Client: The target is the beta-like protein region of a bacterial DNA polymerase: MDKNTVITAIIFFEKCLTDKGINISKIILFGSYANGTPDNESDVDLVIVSNDFDGKNIFERATLTKEAEILTIKKYLIPLDIITFSDKEFESQSINGEIIYDKTKKAA

The starting minibinder is: MSAENRAEYEFQRAVRRFAERNREGASDERIERAVERVARRLRFDDSEYEQARAYFFAFADEMQ

Folding the sequences together gives this model.
Amino acid sequence: MDKNTVITAIIFFEKCLTDKGINISKIILFGSYANGTPDNESDVDLVIVSNDFDGKNIFERATLTKEAEILTIKKYLIPLDIITFSDKEFESQSINGEIIYDKTKKAA
Amino acid sequence: MSAENRAEYEFQRAVRRFAERNREGASDERIERAVERVARRLRFDDSEYEQARAYFFAFADEMQ
Repeated sequence: MDKNTVITAIIFFEKCLTDKGINISKIILFGSYANGTPDNESDVDLVIVSNDFDGKNIFERATLTKEAEILTIKKYLIPLDIITFSDKEFESQSINGEIIYDKTKKAA
Repeated sequence: MSAENRAEYEFQRAVRRFAERNREGASDERIERAVERVARRLRFDDSEYEQARAYFFAFADEMQ
């Protein structure tokens, strides 16, 4: 799968999330696609940052993203492996990846 | 990456890969065994197990 197709699928995924009322602060692509080293079995690895995850456990967070994940798999045949952070949790992270969506870049 | 983030990543990956391998459907028994395997590997307590089970069944059903 080429990276441009992966990025298109991620944008669709973000749209599905926002259509369901989830407020996304950032989506970050990491792993082999971000580093330019994907192989035939490479997963698409995403970090999703949202205040809607604050106070929620991994199962509650997975439930918030489930429909968007499934719609993306069905439309693009691209499965996503997801890690979530609240905005506060993300402030202490050092993620080596490519920002695909950033709600805050226009607010300044 | 935190231990909770590693568990999140591993759990999501297990659910997704099971659902992809079983798109034609899987018996409830097969789903139950898959839930038990991942919950044991990740050391989920009883509450986590129940939440994982509900998610696993929902994901597998919606993927069909």

Consultant: Every structure and effect we discuss comes from computational prediction rather than measurement.

Client: What happens if the binder takes arginine 13 to methionine, arginine 16 to glutamine and tyrosine 55 to arginine?

Consultant: That is expected to hurt badly, and the mutant cannot be placed reliably. Originally, the binder's Arg13 and Arg16 form salt bridges with target Asp43 and Asp81, while its Tyr55 lies against a target helix. Losing charge pairing and aromatic packing together may be too much.

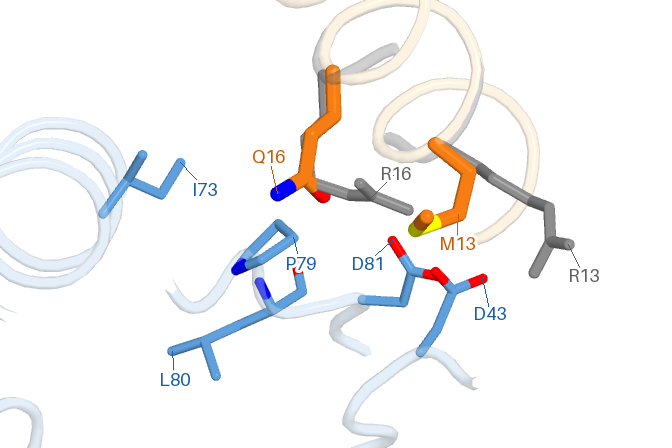
Arginine 13 to methionine and arginine 16 to glutamine, overlaid on the earlier pose near target Asp43 and Asp81, with old side chains gray, new ones orange and target residues blue. These views use one predicted model apiece and draw its polar contacts as dashes; the description keeps to bonds found in a majority of the models.

Client: And tyrosine 55 to isoleucine with glutamate 62 to tryptophan?

Consultant: A large predicted loss. The binder's Ile55 touches target Phe59 instead of Ala62, Thr63 and Lys66, and its Trp62 gives up the salt bridge to Lys66. Either could be responsible.

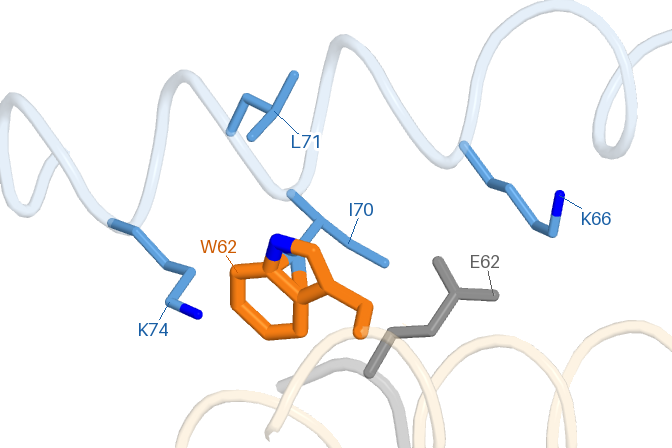
Glutamate 62 to tryptophan, near target Lys66, Ile70 and Lys74.

Client: Glutamate 8 to aspartate?

Consultant: It is expected to hurt. This residue in the binder's first helix still hydrogen-bonds to target Thr84 but no longer rests against Ile83 and Thr84. The shorter chain probably fits less snugly.

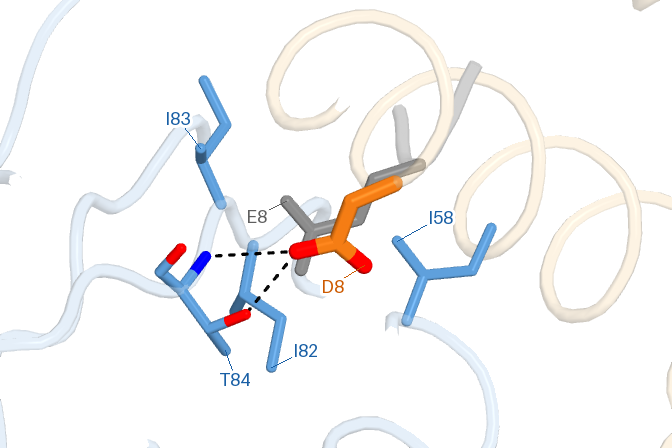
Glutamate 8 to aspartate, near target Ile58, Ile83 and Thr84.

Client: What about glutamate 8 to leucine with methionine 63 to tryptophan?

Consultant: Little difference is expected, so the starting design remains the incumbent. The binder's Leu8 trades the Thr84 hydrogen bonds for contact with target Arg61 and Ala62, while its Trp63 adds contact with target Lys74. Gains and losses may cancel.

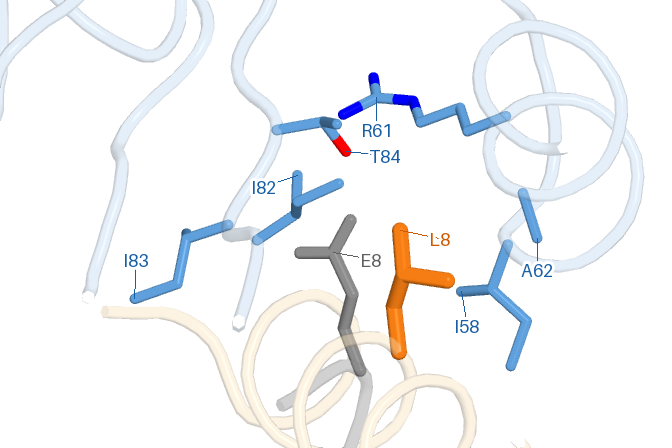
Glutamate 8 to leucine, near target Arg61, Ala62 and Thr84.

Client: Phenylalanine 11 to valine, phenylalanine 44 to isoleucine and tyrosine 55 to aspartate?

Consultant: These are expected to hurt severely, leaving no trustworthy bound arrangement. Both binder phenylalanines normally press against target Phe59, and the binder's Tyr55 covers the neighboring helix surface. Removing these rings plausibly dismantles a hydrophobic cluster, though their individual shares are unknown.

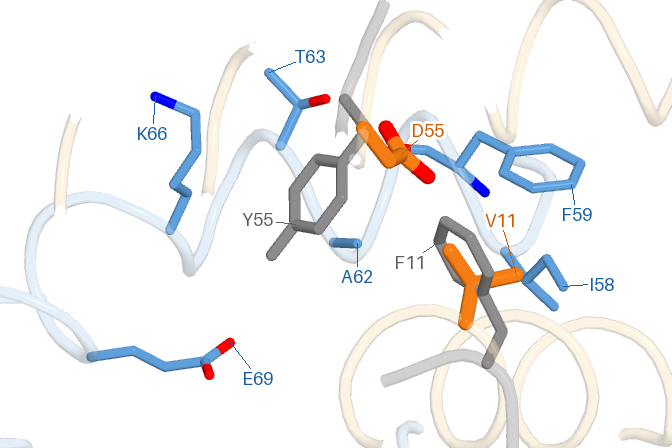
Tyrosine 55 to aspartate and phenylalanine 11 to valine, overlaid on the earlier pose near target Phe59 and Ala62.

Client: Alanine 58 to glycine with glutamate 62 to lysine?

Consultant: The prediction is much worse. The binder's Gly58 only grazes target Lys66, and its Lys62 replaces a salt bridge to that residue with a like charge. Glycine can also destabilize a helix.

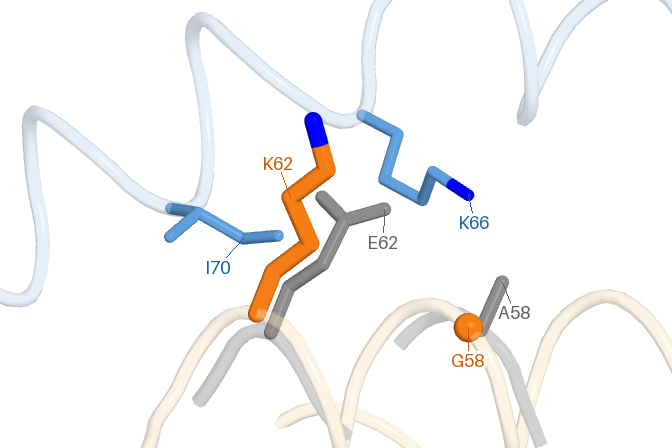
Glutamate 62 to lysine and alanine 58 to glycine, near target Lys66 and Ile70.

Client: Arginine 13 to lysine?

Consultant: It is expected to be neutral and is not kept. Lysine preserves the salt bridge to target Asp43 and also touches Asp81, suggesting that either positive side chain serves.

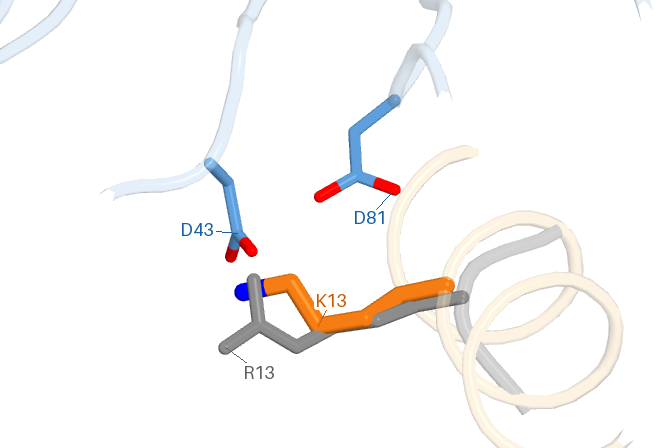
Arginine 13 to lysine, near target Asp43 and Asp81.

Client: Glutamate 62 to tyrosine?

Consultant: Expect it to hurt greatly. Tyrosine gains a hydrogen bond to target Glu67 but loses the Lys66 salt bridge, and the binder's Met63 leaves target Ile73. Tryptophan and lysine lost that bridge too, so it is probably important.

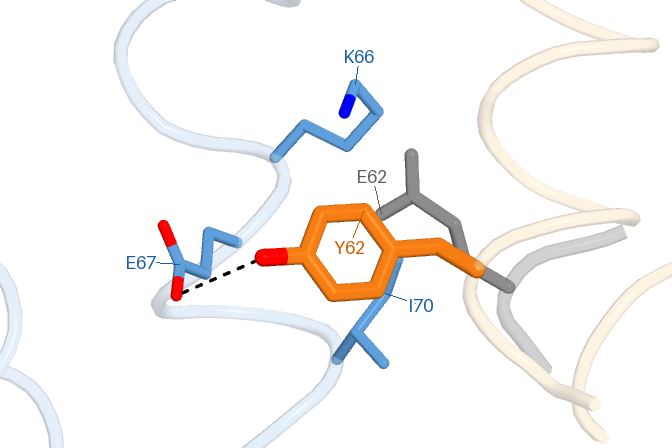
Glutamate 62 to tyrosine, near target Lys66, Glu67 and Ile70.

Client: Glutamate 48 to tyrosine?

Consultant: No real effect is expected. The ring, in the binder's third helix, keeps contact with target Phe59 and adds Ile58, without evident benefit. The incumbent stays.

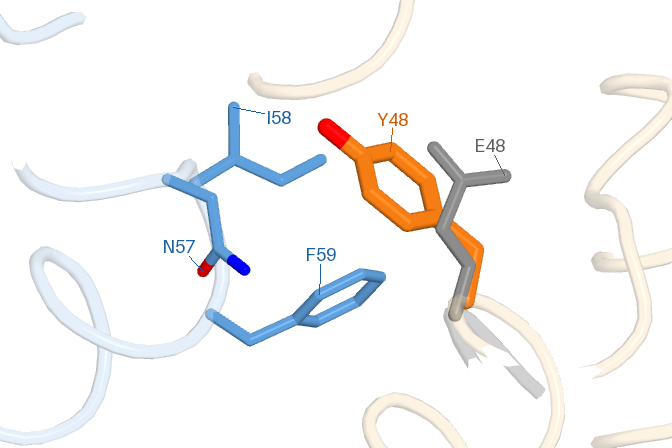
Glutamate 48 to tyrosine, near target Ile58 and Phe59.

Client: Alanine 7 to threonine, arginine 13 to lysine and arginine 17 to glutamate?

Consultant: Together they are expected to help, making this the incumbent. The binder's Lys13 now pairs with both target Asp43 and Asp81. Its Glu17 loses the Asp43 bridge, and Thr7, like the alanine, only brushes target Ile58. The binder's Phe59 also reaches target Glu69. Less crowding of positive charges might contribute, but Lys13 alone was neutral, so the credit stays with the combination.

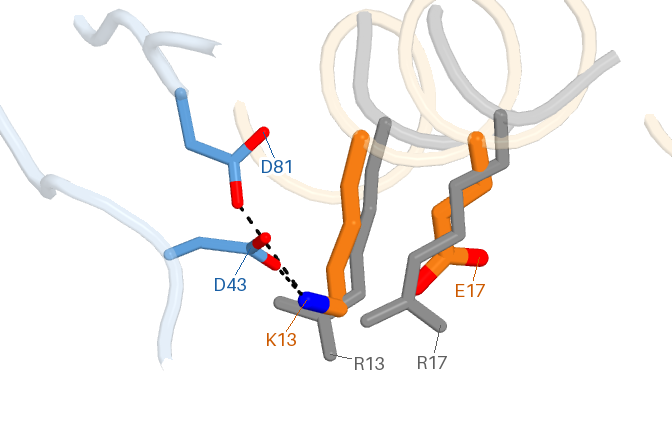
Arginine 13 to lysine and arginine 17 to glutamate, near target Asp43 and Asp81.

Client: On that incumbent, glutamate 48 to glutamine with phenylalanine 59 to leucine?

Consultant: This pair is expected to hurt. The binder's Gln48 still touches target Phe59, but its Leu59 no longer reaches target Glu69, and its Met63 loses target Ile73. Reduced coverage of that helix is a possible cause.

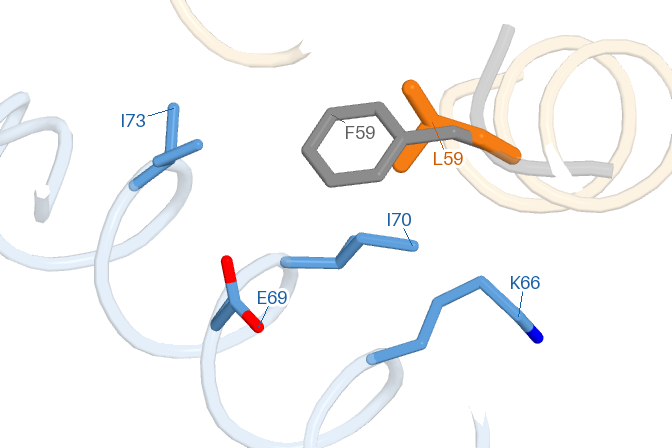
Phenylalanine 59 to leucine, near target Lys66, Glu69 and Ile70.

Client: Glutamate 8 to tyrosine?

Consultant: The modelled result is worse. The ring touches more of the target, including Arg61, Ala62 and Ile82, but loses the Thr84 hydrogen bonds. Added bulk apparently does not compensate.

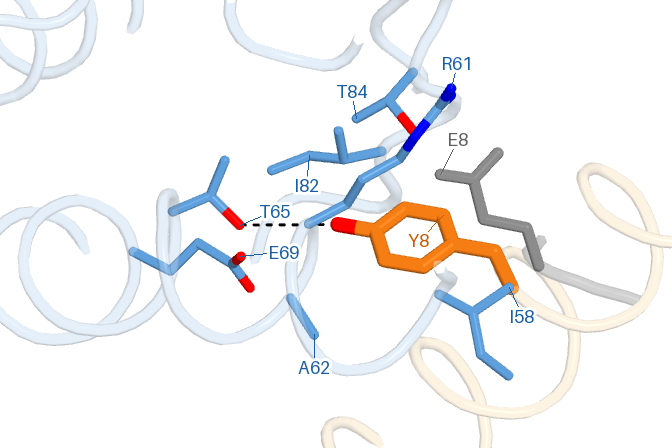
Glutamate 8 to tyrosine, near target Arg61, Ile82 and Thr84.

Client: Methionine 1 to phenylalanine with alanine 54 to threonine?

Consultant: This mutant is expected to help and becomes the incumbent. At the binder's N-terminus, methionine touched only target Ile83, whereas phenylalanine also reaches Phe30, Val47, Phe85 and Ile95, a hydrophobic patch suited to a ring. Binder position 54 makes no lasting contact either way, but these changes are not separated here.

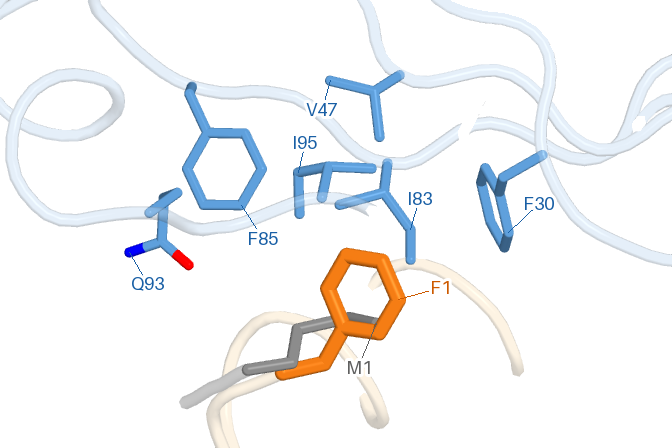
Methionine 1 to phenylalanine, near target Phe30, Val47, Ile83, Phe85 and Ile95.

Client: Glutamine 12 to phenylalanine?

Consultant: That one is expected to hurt. The ring adds target Ile58 and Phe59 to glutamine's contact with Ala62, while the binder's Lys13 loses some contact with target Asp81. The contacts do not clearly explain the decline.

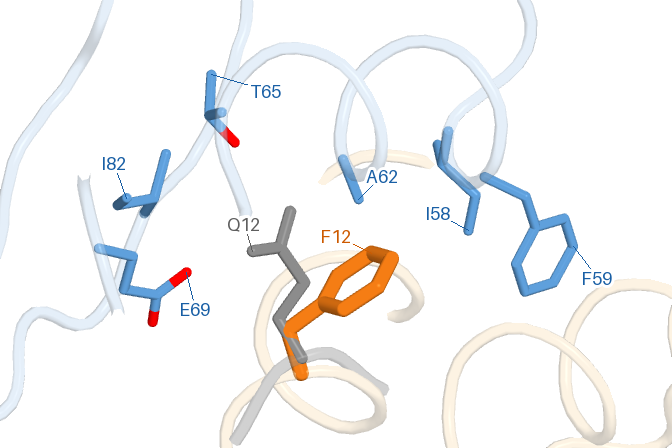
Glutamine 12 to phenylalanine, near target Ile58, Phe59 and Ala62.

Client: And glutamate 8 to tyrosine on the current incumbent?

Consultant: Here it is expected to hurt heavily. Its Thr84 hydrogen bonds vanish again, the binder's Tyr9 loses its hydrogen bond to target Asp45, and its Phe1 leaves target Val47. The ring may be displacing the first helix.

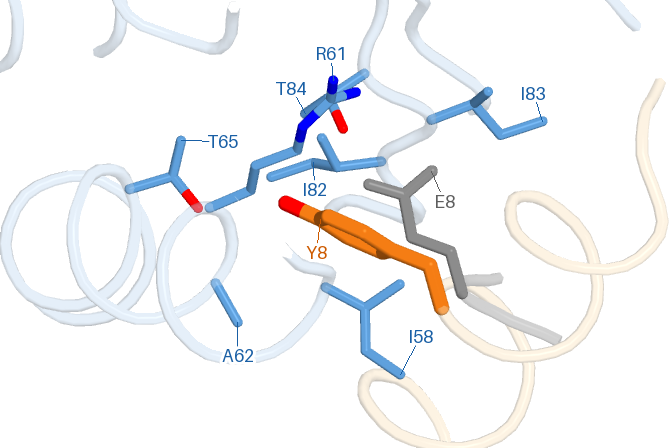
Glutamate 8 to tyrosine, near target Ile58, Arg61 and Thr84.

Client: Asparagine 5 to glutamine?

Consultant: A loss is predicted. Both side chains lie against target Ile83 and Phe85, so the contacts offer no clear reason.

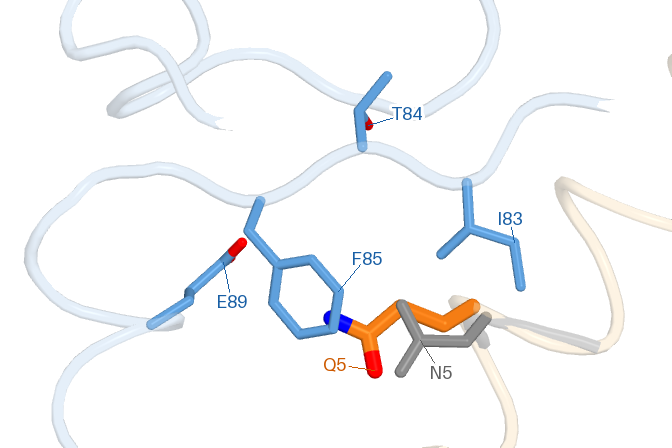
Asparagine 5 to glutamine, near target Ile83 and Phe85.

Client: Glutamine 12 to arginine?

Consultant: This change is expected to help, and we carry it forward. Arginine keeps contact with target Ala62, reaches Ile82, hydrogen-bonds to Thr65 and forms a salt bridge with Glu69. A long chain with a charged tip seems to satisfy both nonpolar and polar neighbors, which phenylalanine cannot.

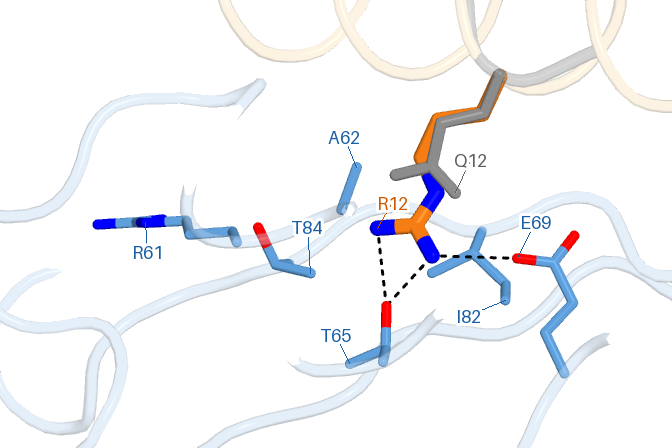
Glutamine 12 to arginine, near target Ala62, Thr65, Glu69 and Ile82.

Client: Glutamate 8 to leucine, arginine 12 to tyrosine and arginine 16 to lysine?

Consultant: They are expected to hurt a great deal. The binder's Leu8 loses the hydrogen bonds to target Thr84, and its Tyr12 loses the salt bridge to target Glu69. Its Lys16 still pairs with target Asp43 and Asp81, but loses Ile73 and the hydrogen bond to the Leu80 backbone. No single loss can be blamed.

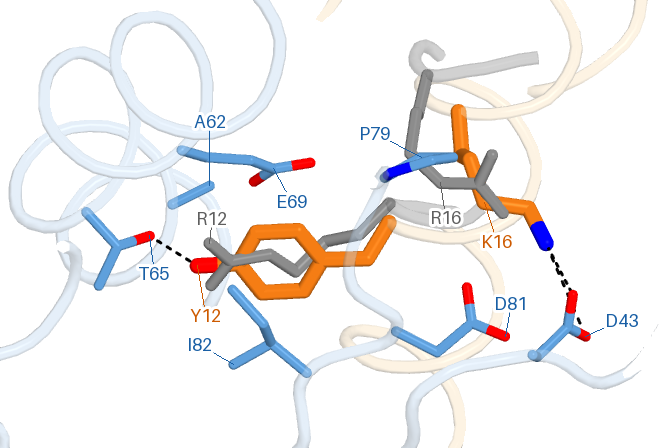
Arginine 12 to tyrosine and arginine 16 to lysine, near target Asp43, Glu69 and Asp81.

Client: Phenylalanine 1 to methionine with aspartate 61 to arginine?

Consultant: The expected effect is about nil, so the incumbent stands. The binder's Met1 retreats to target Ile83 alone, and its position 61 stays clear of the target. Either Arg61 compensates indirectly, or Phe1 matters less than its contacts suggest.

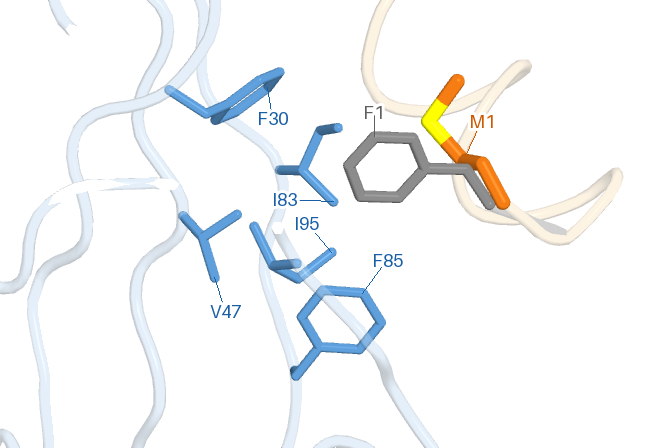
Phenylalanine 1 to methionine, near target Phe30, Ile83 and Phe85.

Client: Which design is best overall?

Consultant: The incumbent, predicted to be far better than the start, with a confidently modelled interface. It carries Phe1, Thr7, Arg12, Lys13, Glu17 and Thr54: FSAENRTEYEFRKAVREFAERNREGASDERIERAVERVARRLRFDDSEYEQARTYFFAFADEMQ

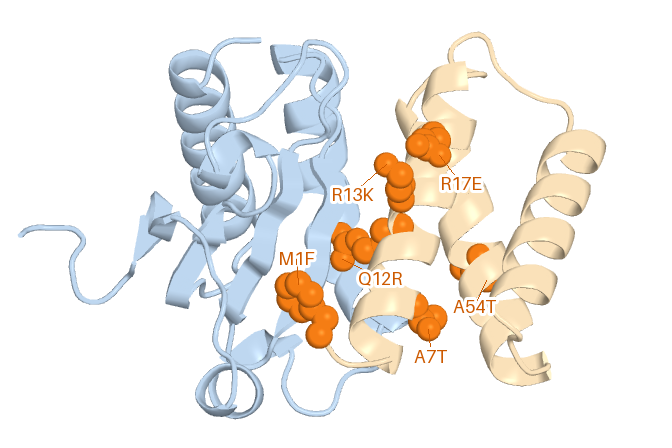
The final complex, with the target pale blue, the binder pale orange and side chains differing from the start as orange spheres.

Client: What does this target want from a binder?

Consultant: The predictions favor positive side chains at binder positions 13 and 16, facing target Asp43 and Asp81, and arginine at 12, reaching target Thr65 and Glu69. They favor glutamate at binder position 8 for target Thr84, and at 62 for target Lys66. Asparagine is preferred to glutamine at binder position 5.

They also support keeping the binder's aromatic residues: Phe11 and Phe44 against target Phe59, and Tyr55 and Phe59 along the target helix, although these were only changed in combinations. A ring at binder position 1 fills a hydrophobic patch, with uncertain benefit.

The predictions argue against shortening binder Glu8, stripping several charged or aromatic anchors at once, and putting rings at binder positions 8, 12 or 62, where extra bulk does not stand in for well-placed polar partners.